Biochemist: A tryptophan on one of the target's strands lies right in the binding site. What protein is this, and what sits against it?

Structural biologist: It is the single-stranded DNA-binding protein from Butyricimonas, possibly just one domain, and a minibinder meets it mainly with a helix and a strand. The structures and effects here all come from computer prediction, and none is measured in a lab.

Biochemist: Here are the sequences.

Target: MIKVIATGNIGKDAELKQIGGNNYACFSIAITEKVKGESRTTWVDVVKHDKEGKLTPYLKKGVRVQVIGKPTTSGYMNKNGDIVSTLTIWVMNELEFQGGMKKEEGNGGGLDNIPQDDIDNLPF

Starting minibinder: GKVIIEMELLLNGEVIASNTVEVEDSDPEEILKEILYFLRYVKLEYSDIISGIVLYQEGDNTFRVEVEPLPDYSDLEFRVRIRIRKQ

In silico complex, binder last:
Amino acid sequence: MIKVIATGNIGKDAELKQIGGNNYACFSIAITEKVKGESRTTWVDVVKHDKEGKLTPYLKKGVRVQVIGKPTTSGYMNKNGDIVSTLTIWVMNELEFQGGMKKEEGNGGGLDNIPQDDIDNLPF
Amino acid sequence: GKVIIEMELLLNGEVIASNTVEVEDSDPEEILKEILYFLRYVKLEYSDIISGIVLYQEGDNTFRVEVEPLPDYSDLEFRVRIRIRKQ
Repeated sequence: MIKVIATGNIGKDAELKQIGGNNYACFSIAITEKVKGESRTTWVDVVKHDKEGKLTPYLKKGVRVQVIGKPTTSGYMNKNGDIVSTLTIWVMNELEFQGGMKKEEGNGGGLDNIPQDDIDNLPF
Repeated sequence: GKVIIEMELLLNGEVIASNTVEVEDSDPEEILKEILYFLRYVKLEYSDIISGIVLYQEGDNTFRVEVEPLPDYSDLEFRVRIRIRKQ
């Protein structure tokens, strides 16, 4: 069994989707790290079980969460011939709000290092 | 316009998983997103007999899917069928 832990800020409001008879909150998180003095942002997709859809409305752009779940990797070839790969975390119960909100002026955390175009071009 | 996306996983010609969604726009990005959610779900749900699923986007609304069974199940024929139609 493999589980991963990821903490990051939601890039766009989560969408409630029915997949295979089950309800899921679907969203992406931006994980920002400094590597060798440079900021890197890793995007991870999250599919959180949300049986009655009651959690999804709270998963808003800028909200910081920590999730624990089963990783899947997937890739597809887009129409330009590029390979696009994604880490998806399937979460049953382990989602925790980490405090904080979308970045405000003067705050150094959150989404301040993510270009708006990258947010608008997420796969969901 | 509304677009209906019908997605099916077939095993030896029989549907064993399906999802049908309606999107309000015919936006190719939204269509791609719905297809990817279905394929990721199938890969997770059938991970005991499927080793891989590869999606090829060949146009805005044109897709081809390859399913790789696990070696012990190489005699099984998997196919993904995607039908996109306007409402």

The mutations are all in the binder. What happens with Leu36 to Ala?

Structural biologist: Leu36, on the helix, rests against the target's Tyr76. With alanine, predicted binding is weaker, and the binder has no reliable placement. A methyl group is probably too short to cover that ring.

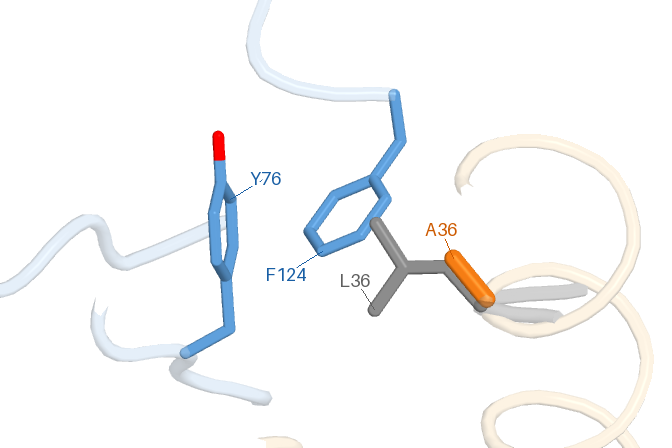
Leu36 to Ala near the target's Tyr76 and Phe124, with the old side chain gray, the new one orange and target residues blue. Each close-up shows one of several predicted models, with close polar atoms joined by dashes; the text goes by what most predictions agree on, which may be fewer bonds.

Biochemist: And Tyr37 to Ile, next along the helix?

Structural biologist: Tyr37 lies against the target's Lys17, Ile19, Cys26 and Phe124. The mutation is predicted to weaken binding. The complex becomes uncertain, perhaps because a compact, branched side chain cannot span that patch as a ring does.

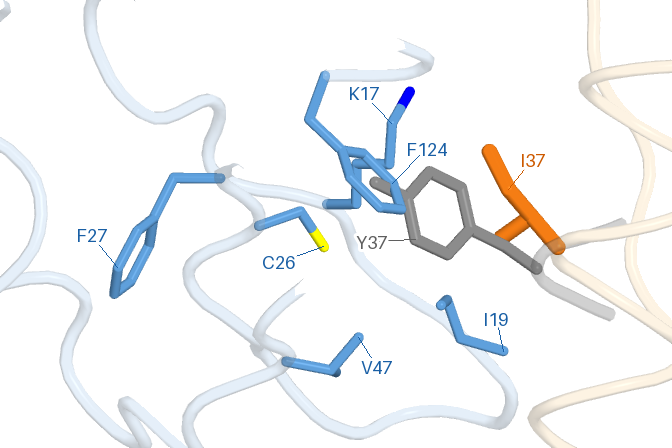
Tyr37 to Ile, with the target's Lys17, Ile19, Cys26 and Phe124.

Biochemist: What about Tyr37 to Phe, Tyr41 to Phe and Leu55 to His together?

Structural biologist: Tyr37 covers that patch, and Tyr41 touches the target's Ile19 and Gly20. Leu55, on the strand, leans on the target's Tyr76 and hydrogen-bonds to Met77, backbone to backbone. Predicted binding is weaker. With no trustworthy arrangement to inspect, I cannot separate the lost hydroxyls from the more polar histidine.

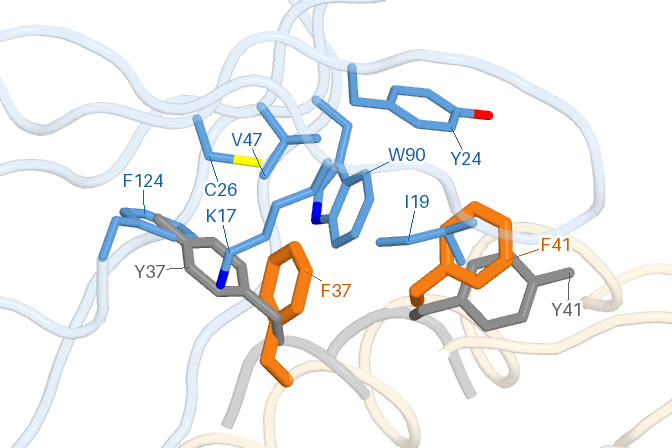
Tyr37 to Phe and Tyr41 to Phe, with the target's Lys17, Ile19, Tyr24 and Trp90.

Biochemist: How does Leu36 to Arg fare?

Structural biologist: This again replaces the leucine against the target's Tyr76. Predicted binding is stronger, and this design becomes the current lead. Arg36 keeps the Tyr76 contact and hydrogen-bonds to the target's Thr86. The binder's Arg40 gains the target's Ser74 and Thr88, although Tyr37 loses Phe124. Arginine's long stem probably does leucine's job, which alanine cannot, while its tip reaches a polar partner.

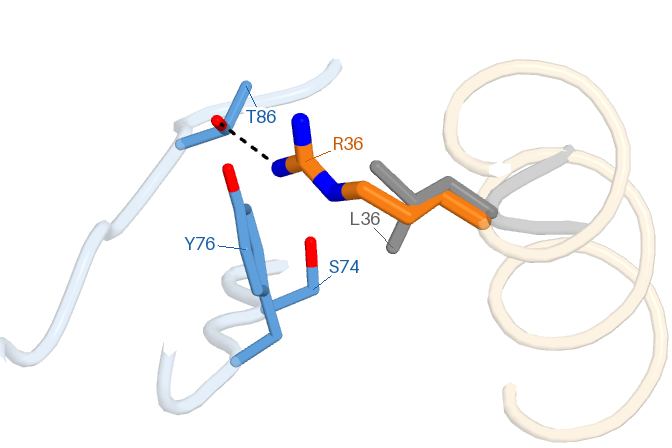
Leu36 to Arg, with the target's Ser74, Tyr76 and Thr86.

Biochemist: What does Asn19 to Asp do to the current lead?

Structural biologist: The binder's Asn19, on another strand, hydrogen-bonds to the backbone of the target's Gln18. Predicted binding is much weaker, with no dependable docking. Aspartate has nearly the same shape, so the likely trouble is its charge or the loss of the amide's hydrogen-bond donor.

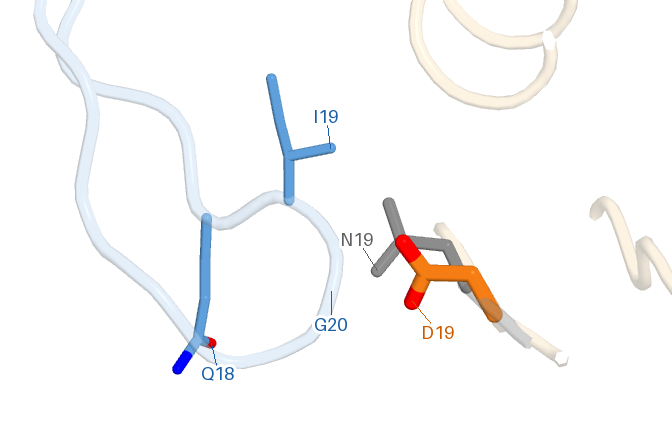
The binder's Asn19 to Asp, with the target's Gln18, Ile19 and Gly20.

Biochemist: And Leu55 to Arg?

Structural biologist: Leu55 touches the target's Tyr76 where the binder's strand pairs with Met77. Arginine is predicted to weaken binding greatly, and the binder's position becomes unclear. A long, charged group may disturb that pairing, even though arginine suits position 36 beside the same ring.

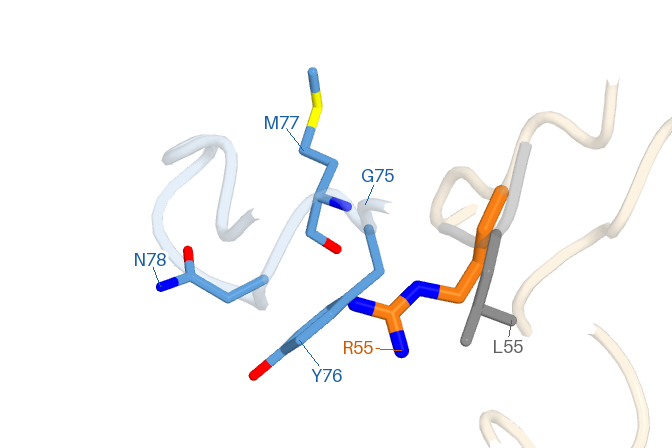
Leu55 to Arg laid onto the earlier design's pose, with the target's Tyr76, Met77 and Asn78.

Biochemist: Suppose we combine Lys33 to Arg, Leu44 to Tyr and Tyr56 to Glu.

Structural biologist: Lys33 forms a salt bridge with the target's Glu15, near the like-charged Lys17. Leu44 touches the target's Lys70 and Trp90, and Tyr56 its Met77. Predicted binding is much stronger, so all three enter the current lead. Arg33 and Glu56 keep those partners, while Tyr44 adds Thr72. The binder's Asn19 also gains the target's Ile19 and Gly20, and Tyr41 reaches Trp90. The broader side chain at 44 may help, but no mutation can be credited alone.

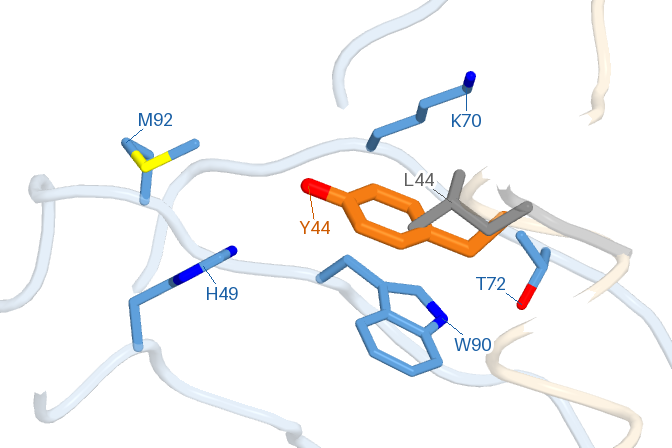
Leu44 to Tyr, with the target's Lys70, Thr72 and Trp90.

Biochemist: What about Arg33 to His, Glu34 to Asp and Arg40 to Ser?

Structural biologist: Arg33 pairs with the target's Glu15, and Glu34 with its Lys17. Arg40 forms a salt bridge with the target's Asp45, touches Ser74 and hydrogen-bonds to Thr88. Together, the mutations are predicted to weaken binding sharply. His33 has no lasting partner, Asp34 keeps Lys17, and Ser40 turns to Thr72 and Trp90. The lost salt bridges are a plausible cause.

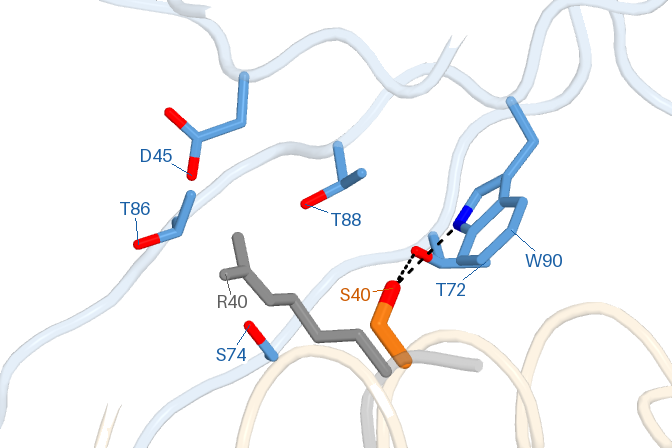
Arg40 to Ser, with the target's Asp45, Thr72, Thr88 and Trp90.

Biochemist: And Arg40 to Ser by itself?

Structural biologist: That gives up the arginine's hold on the target's Asp45, Ser74 and Thr88. Predicted binding is weaker. Serine hydrogen-bonds to the target's Thr72 and Trp90, but apparently cannot make up for arginine's reach and charge. The drop is smaller than before, suggesting that one or both of the other mutations add to the cost.

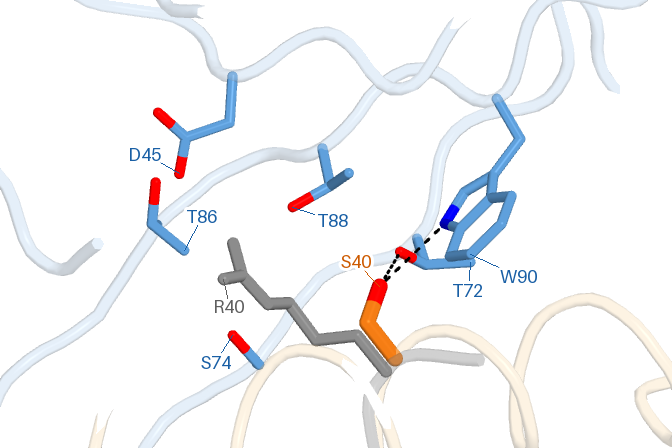
Arg40 to Ser alone, with the target's Asp45, Thr72, Thr88 and Trp90.

Biochemist: What happens with Val54 to Met?

Structural biologist: Val54 sits on the pairing strand without a persistent target contact. Predicted binding is essentially unchanged. Methionine finds no partner either, which probably explains it, and the current lead keeps valine.

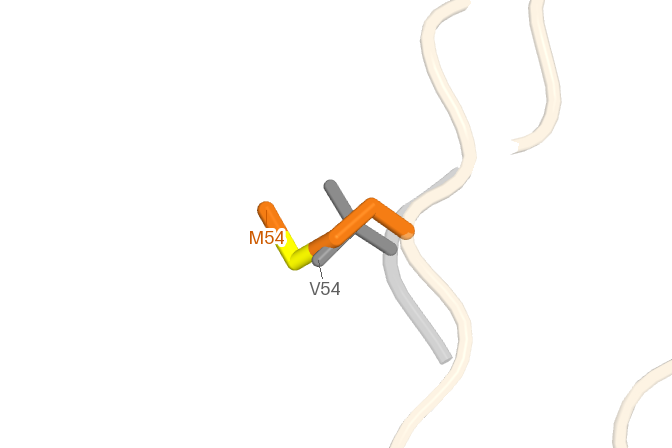
Val54 to Met, with no target residue close enough to be drawn.

Biochemist: How about Arg40 to Glu, Leu55 to Ile and Gly59 to Phe?

Structural biologist: Arg40 holds the target's Asp45, Leu55 meets its Tyr76 and Met77, and Gly59 just grazes its Lys79. This set is predicted to weaken binding. Glu40 hydrogen-bonds to the target's Thr72 and Ser74, but the salt bridge is gone. Ile55 and Phe59 make no stable contact, and the binder's Glu56 and Gln57 let go of Met77. Either the charge reversal or the loosened strand could be responsible.

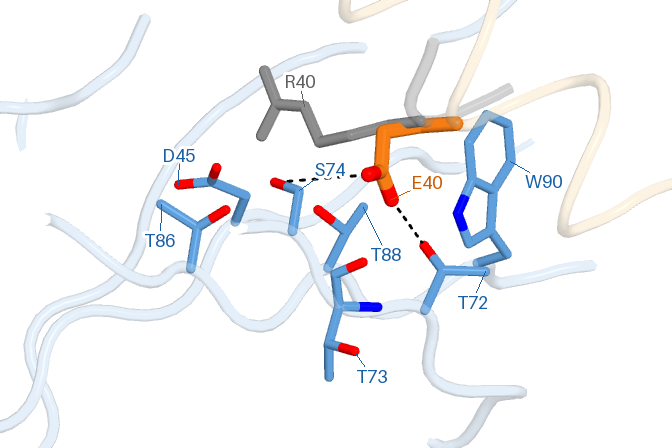
Arg40 to Glu, with the target's Asp45, Thr72 and Ser74.

Biochemist: And Glu30 to Arg?

Structural biologist: In the current lead, Glu30 is on the helix with no regular target partner. Predicted binding is far weaker. Arg30 pairs with the target's Glu15, but lies near its positive Lys17, and the binder's Arg33 loses Glu15. Asn19 also loses its bond to the target's Gly20. The new salt bridge seems merely to displace an existing one while crowding positive charges.

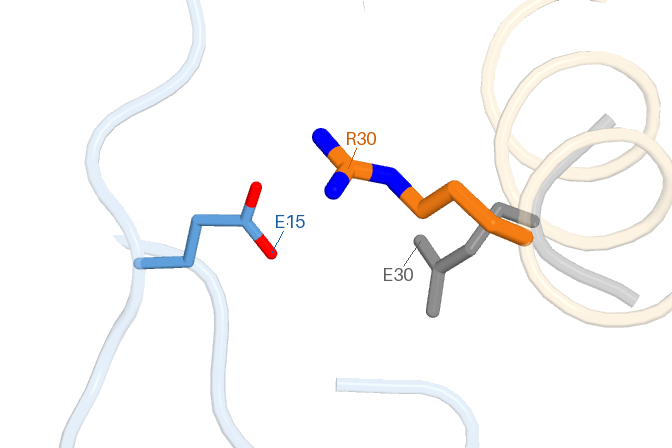
Glu30 to Arg, with the target's Glu15.

Biochemist: What comes of Arg33 to Lys, Lys43 to Leu and Tyr44 to Ala?

Structural biologist: Arg33 pairs with the target's Glu15, Lys43 hydrogen-bonds to the backbone of its Thr73, and Tyr44 covers its Lys70, Thr72 and Trp90. Predicted binding is much weaker, and no convincing complex emerges. Losing the ring and the hydrogen bond could both matter, but their shares are unknown.

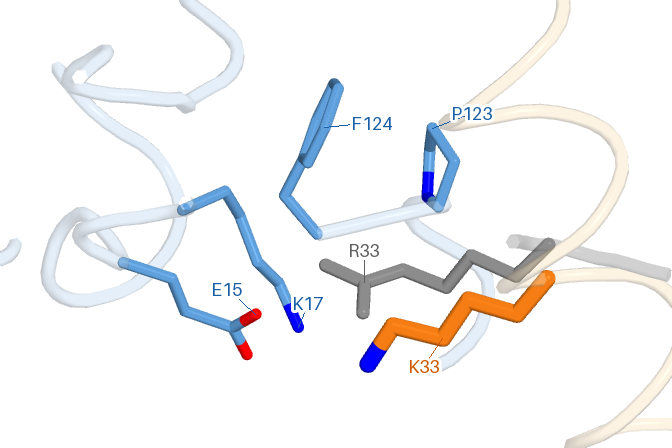
Arg33 to Lys, with the target's Glu15, Lys17, Pro123 and Phe124.

Biochemist: And Arg33 to Lys with Tyr37 to Ile and Arg40 to Ala?

Structural biologist: Their main target partners are Glu15 for Arg33, Lys17, Ile19 and Cys26 for Tyr37, and Asp45 and Thr88 for Arg40. The combination is predicted to weaken binding severely. Lys33 keeps Glu15, but Ile37 loses Cys26 and Ala40 only brushes Thr72 and Trp90. The binder's Asn19 loses the target's Gln18 and Ile19. This fits the earlier costs of shrinking 37 and 40 separately.

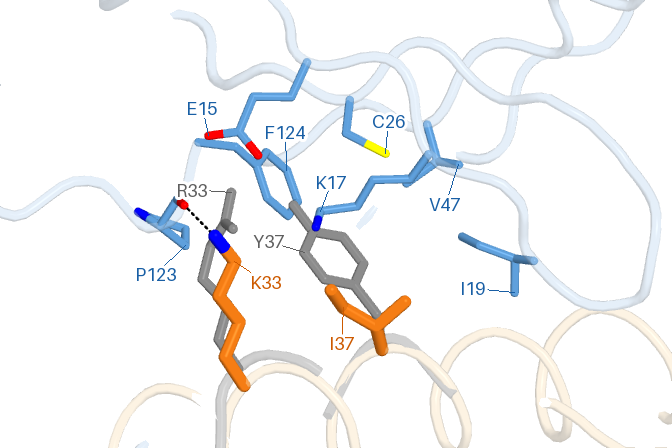
Tyr37 to Ile and Arg33 to Lys, with the target's Glu15, Lys17, Ile19 and Cys26.

Biochemist: What does Leu32 to Met do?

Structural biologist: Leu32, on the helix, also sits against the target's Tyr76. Here predicted binding is weaker. Methionine touches the same ring, so the contacts do not explain the difference.

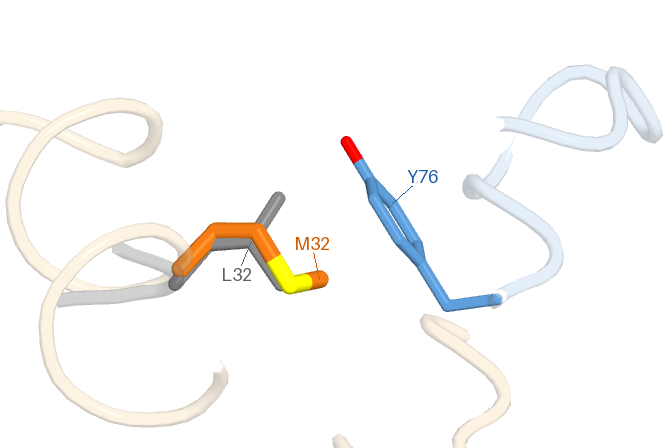
Leu32 to Met, with the target's Tyr76.

Biochemist: And Tyr37 to Trp?

Structural biologist: Tyr37 is resting on the target's Lys17, Ile19 and Cys26. Tryptophan is predicted to strengthen binding and joins the current lead. It keeps those partners and adds Tyr24, Val47, Trp90 and Phe124. The binder's Phe38 gains the target's Ile19, while Asn19 loses its hydrogen bonds to the target's backbone. The larger ring system probably fills this mostly nonpolar patch better than tyrosine or isoleucine.

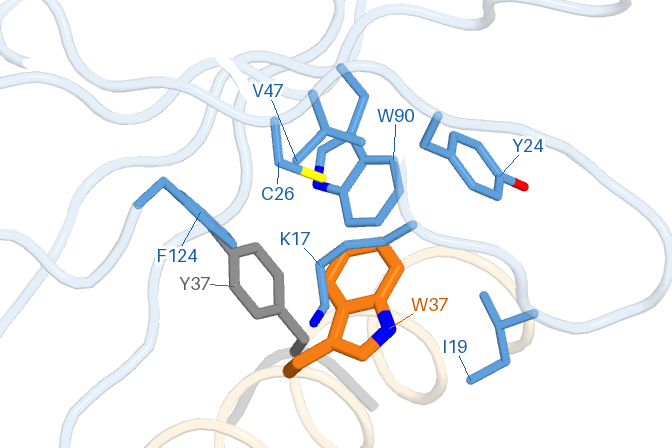
Tyr37 to Trp, with the target's Lys17, Tyr24, Cys26, Val47 and Trp90.

Biochemist: What about Tyr41 to Ile?

Structural biologist: Tyr41, a helical turn along, now touches only the target's Ile19. Predicted binding is stronger, and the current lead takes this mutation too. The binder shifts, with Ile41 meeting the target's Ile19, Tyr24 and Trp90. Trp37 gives up those same residues and gains Phe27, while Glu30 pairs with the target's Lys12. A compact hydrophobic side chain may let the helix settle better beside the bulky Trp37.

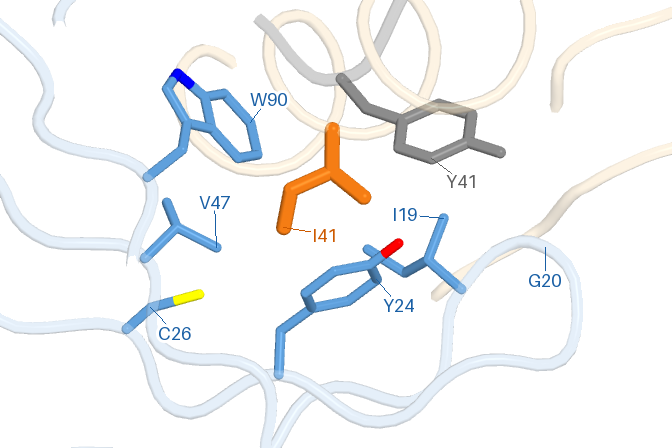
Tyr41 to Ile, with the target's Ile19, Tyr24 and Trp90.

Biochemist: And Glu34 to Leu?

Structural biologist: Glu34 forms a salt bridge with the target's Lys17, but now also lies near its negative Glu15. Leucine is predicted to weaken binding. It scarcely reaches either residue, although the binder's Arg33 regains Glu15. The bridge to Lys17 seems worth more than relief from the repulsion.

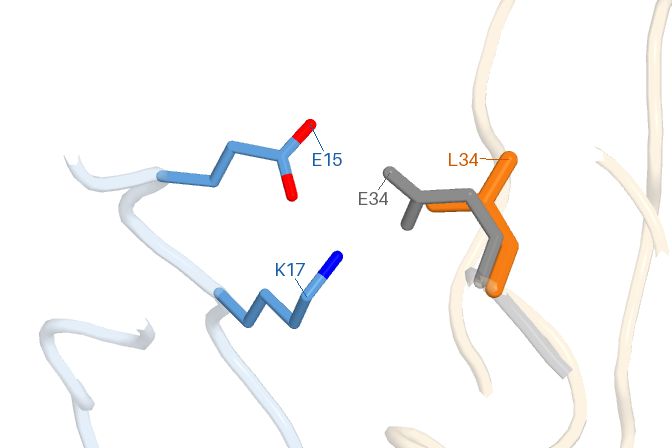
Glu34 to Leu, with the target's Glu15 and Lys17.

Biochemist: Which design comes out best overall?

Structural biologist: The one carrying Lys33 to Arg, Leu36 to Arg, Tyr37 to Trp, Tyr41 to Ile, Leu44 to Tyr and Tyr56 to Glu. Its predicted binding is much stronger than the starting design's, and its interface is modelled with confidence.

Final minibinder: GKVIIEMELLLNGEVIASNTVEVEDSDPEEILREIRWFLRIVKYEYSDIISGIVLEQEGDNTFRVEVEPLPDYSDLEFRVRIRIRKQ

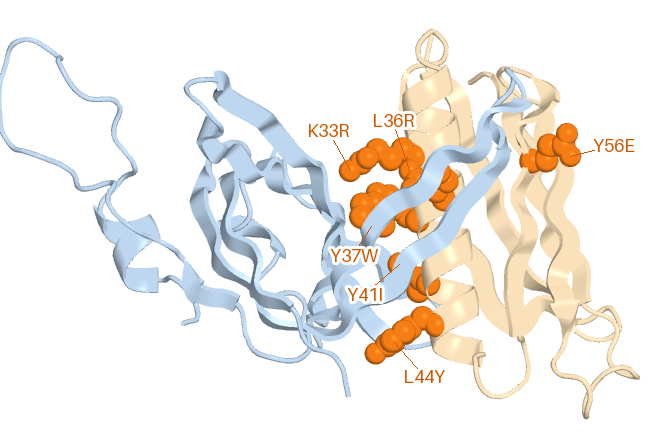
The whole final complex, with the target pale blue, the binder pale orange and side chains that differ from the start as orange spheres.

Biochemist: So what does this target want from a binder?

Structural biologist: The predictions favor a helix combining hydrophobic contact with long, positive side chains. A large aromatic at binder position 37 covers the target's Lys17, Cys26, Phe27 and Val47, and a compact hydrophobe at 41 meets Ile19, Tyr24 and Trp90. Arginines at 33, 36 and 40 converge on the target's Asp45, bonding also to Ser28, Thr86 and Thr88, respectively. Tyr44 ends up against the target's Tyr24, His49 and Trp90, though neither it nor Arg33 is tested alone.

They also favor leucines at 32 and 55 against the target's Tyr76, intact backbone pairing from 55 and 57 to its Met77 and Lys79, and glutamate at 34 facing its Lys17. They argue against shrinking 36, 37 or 40, removing the charge at 34, and placing aspartate at 19 or arginine at 30 or 55.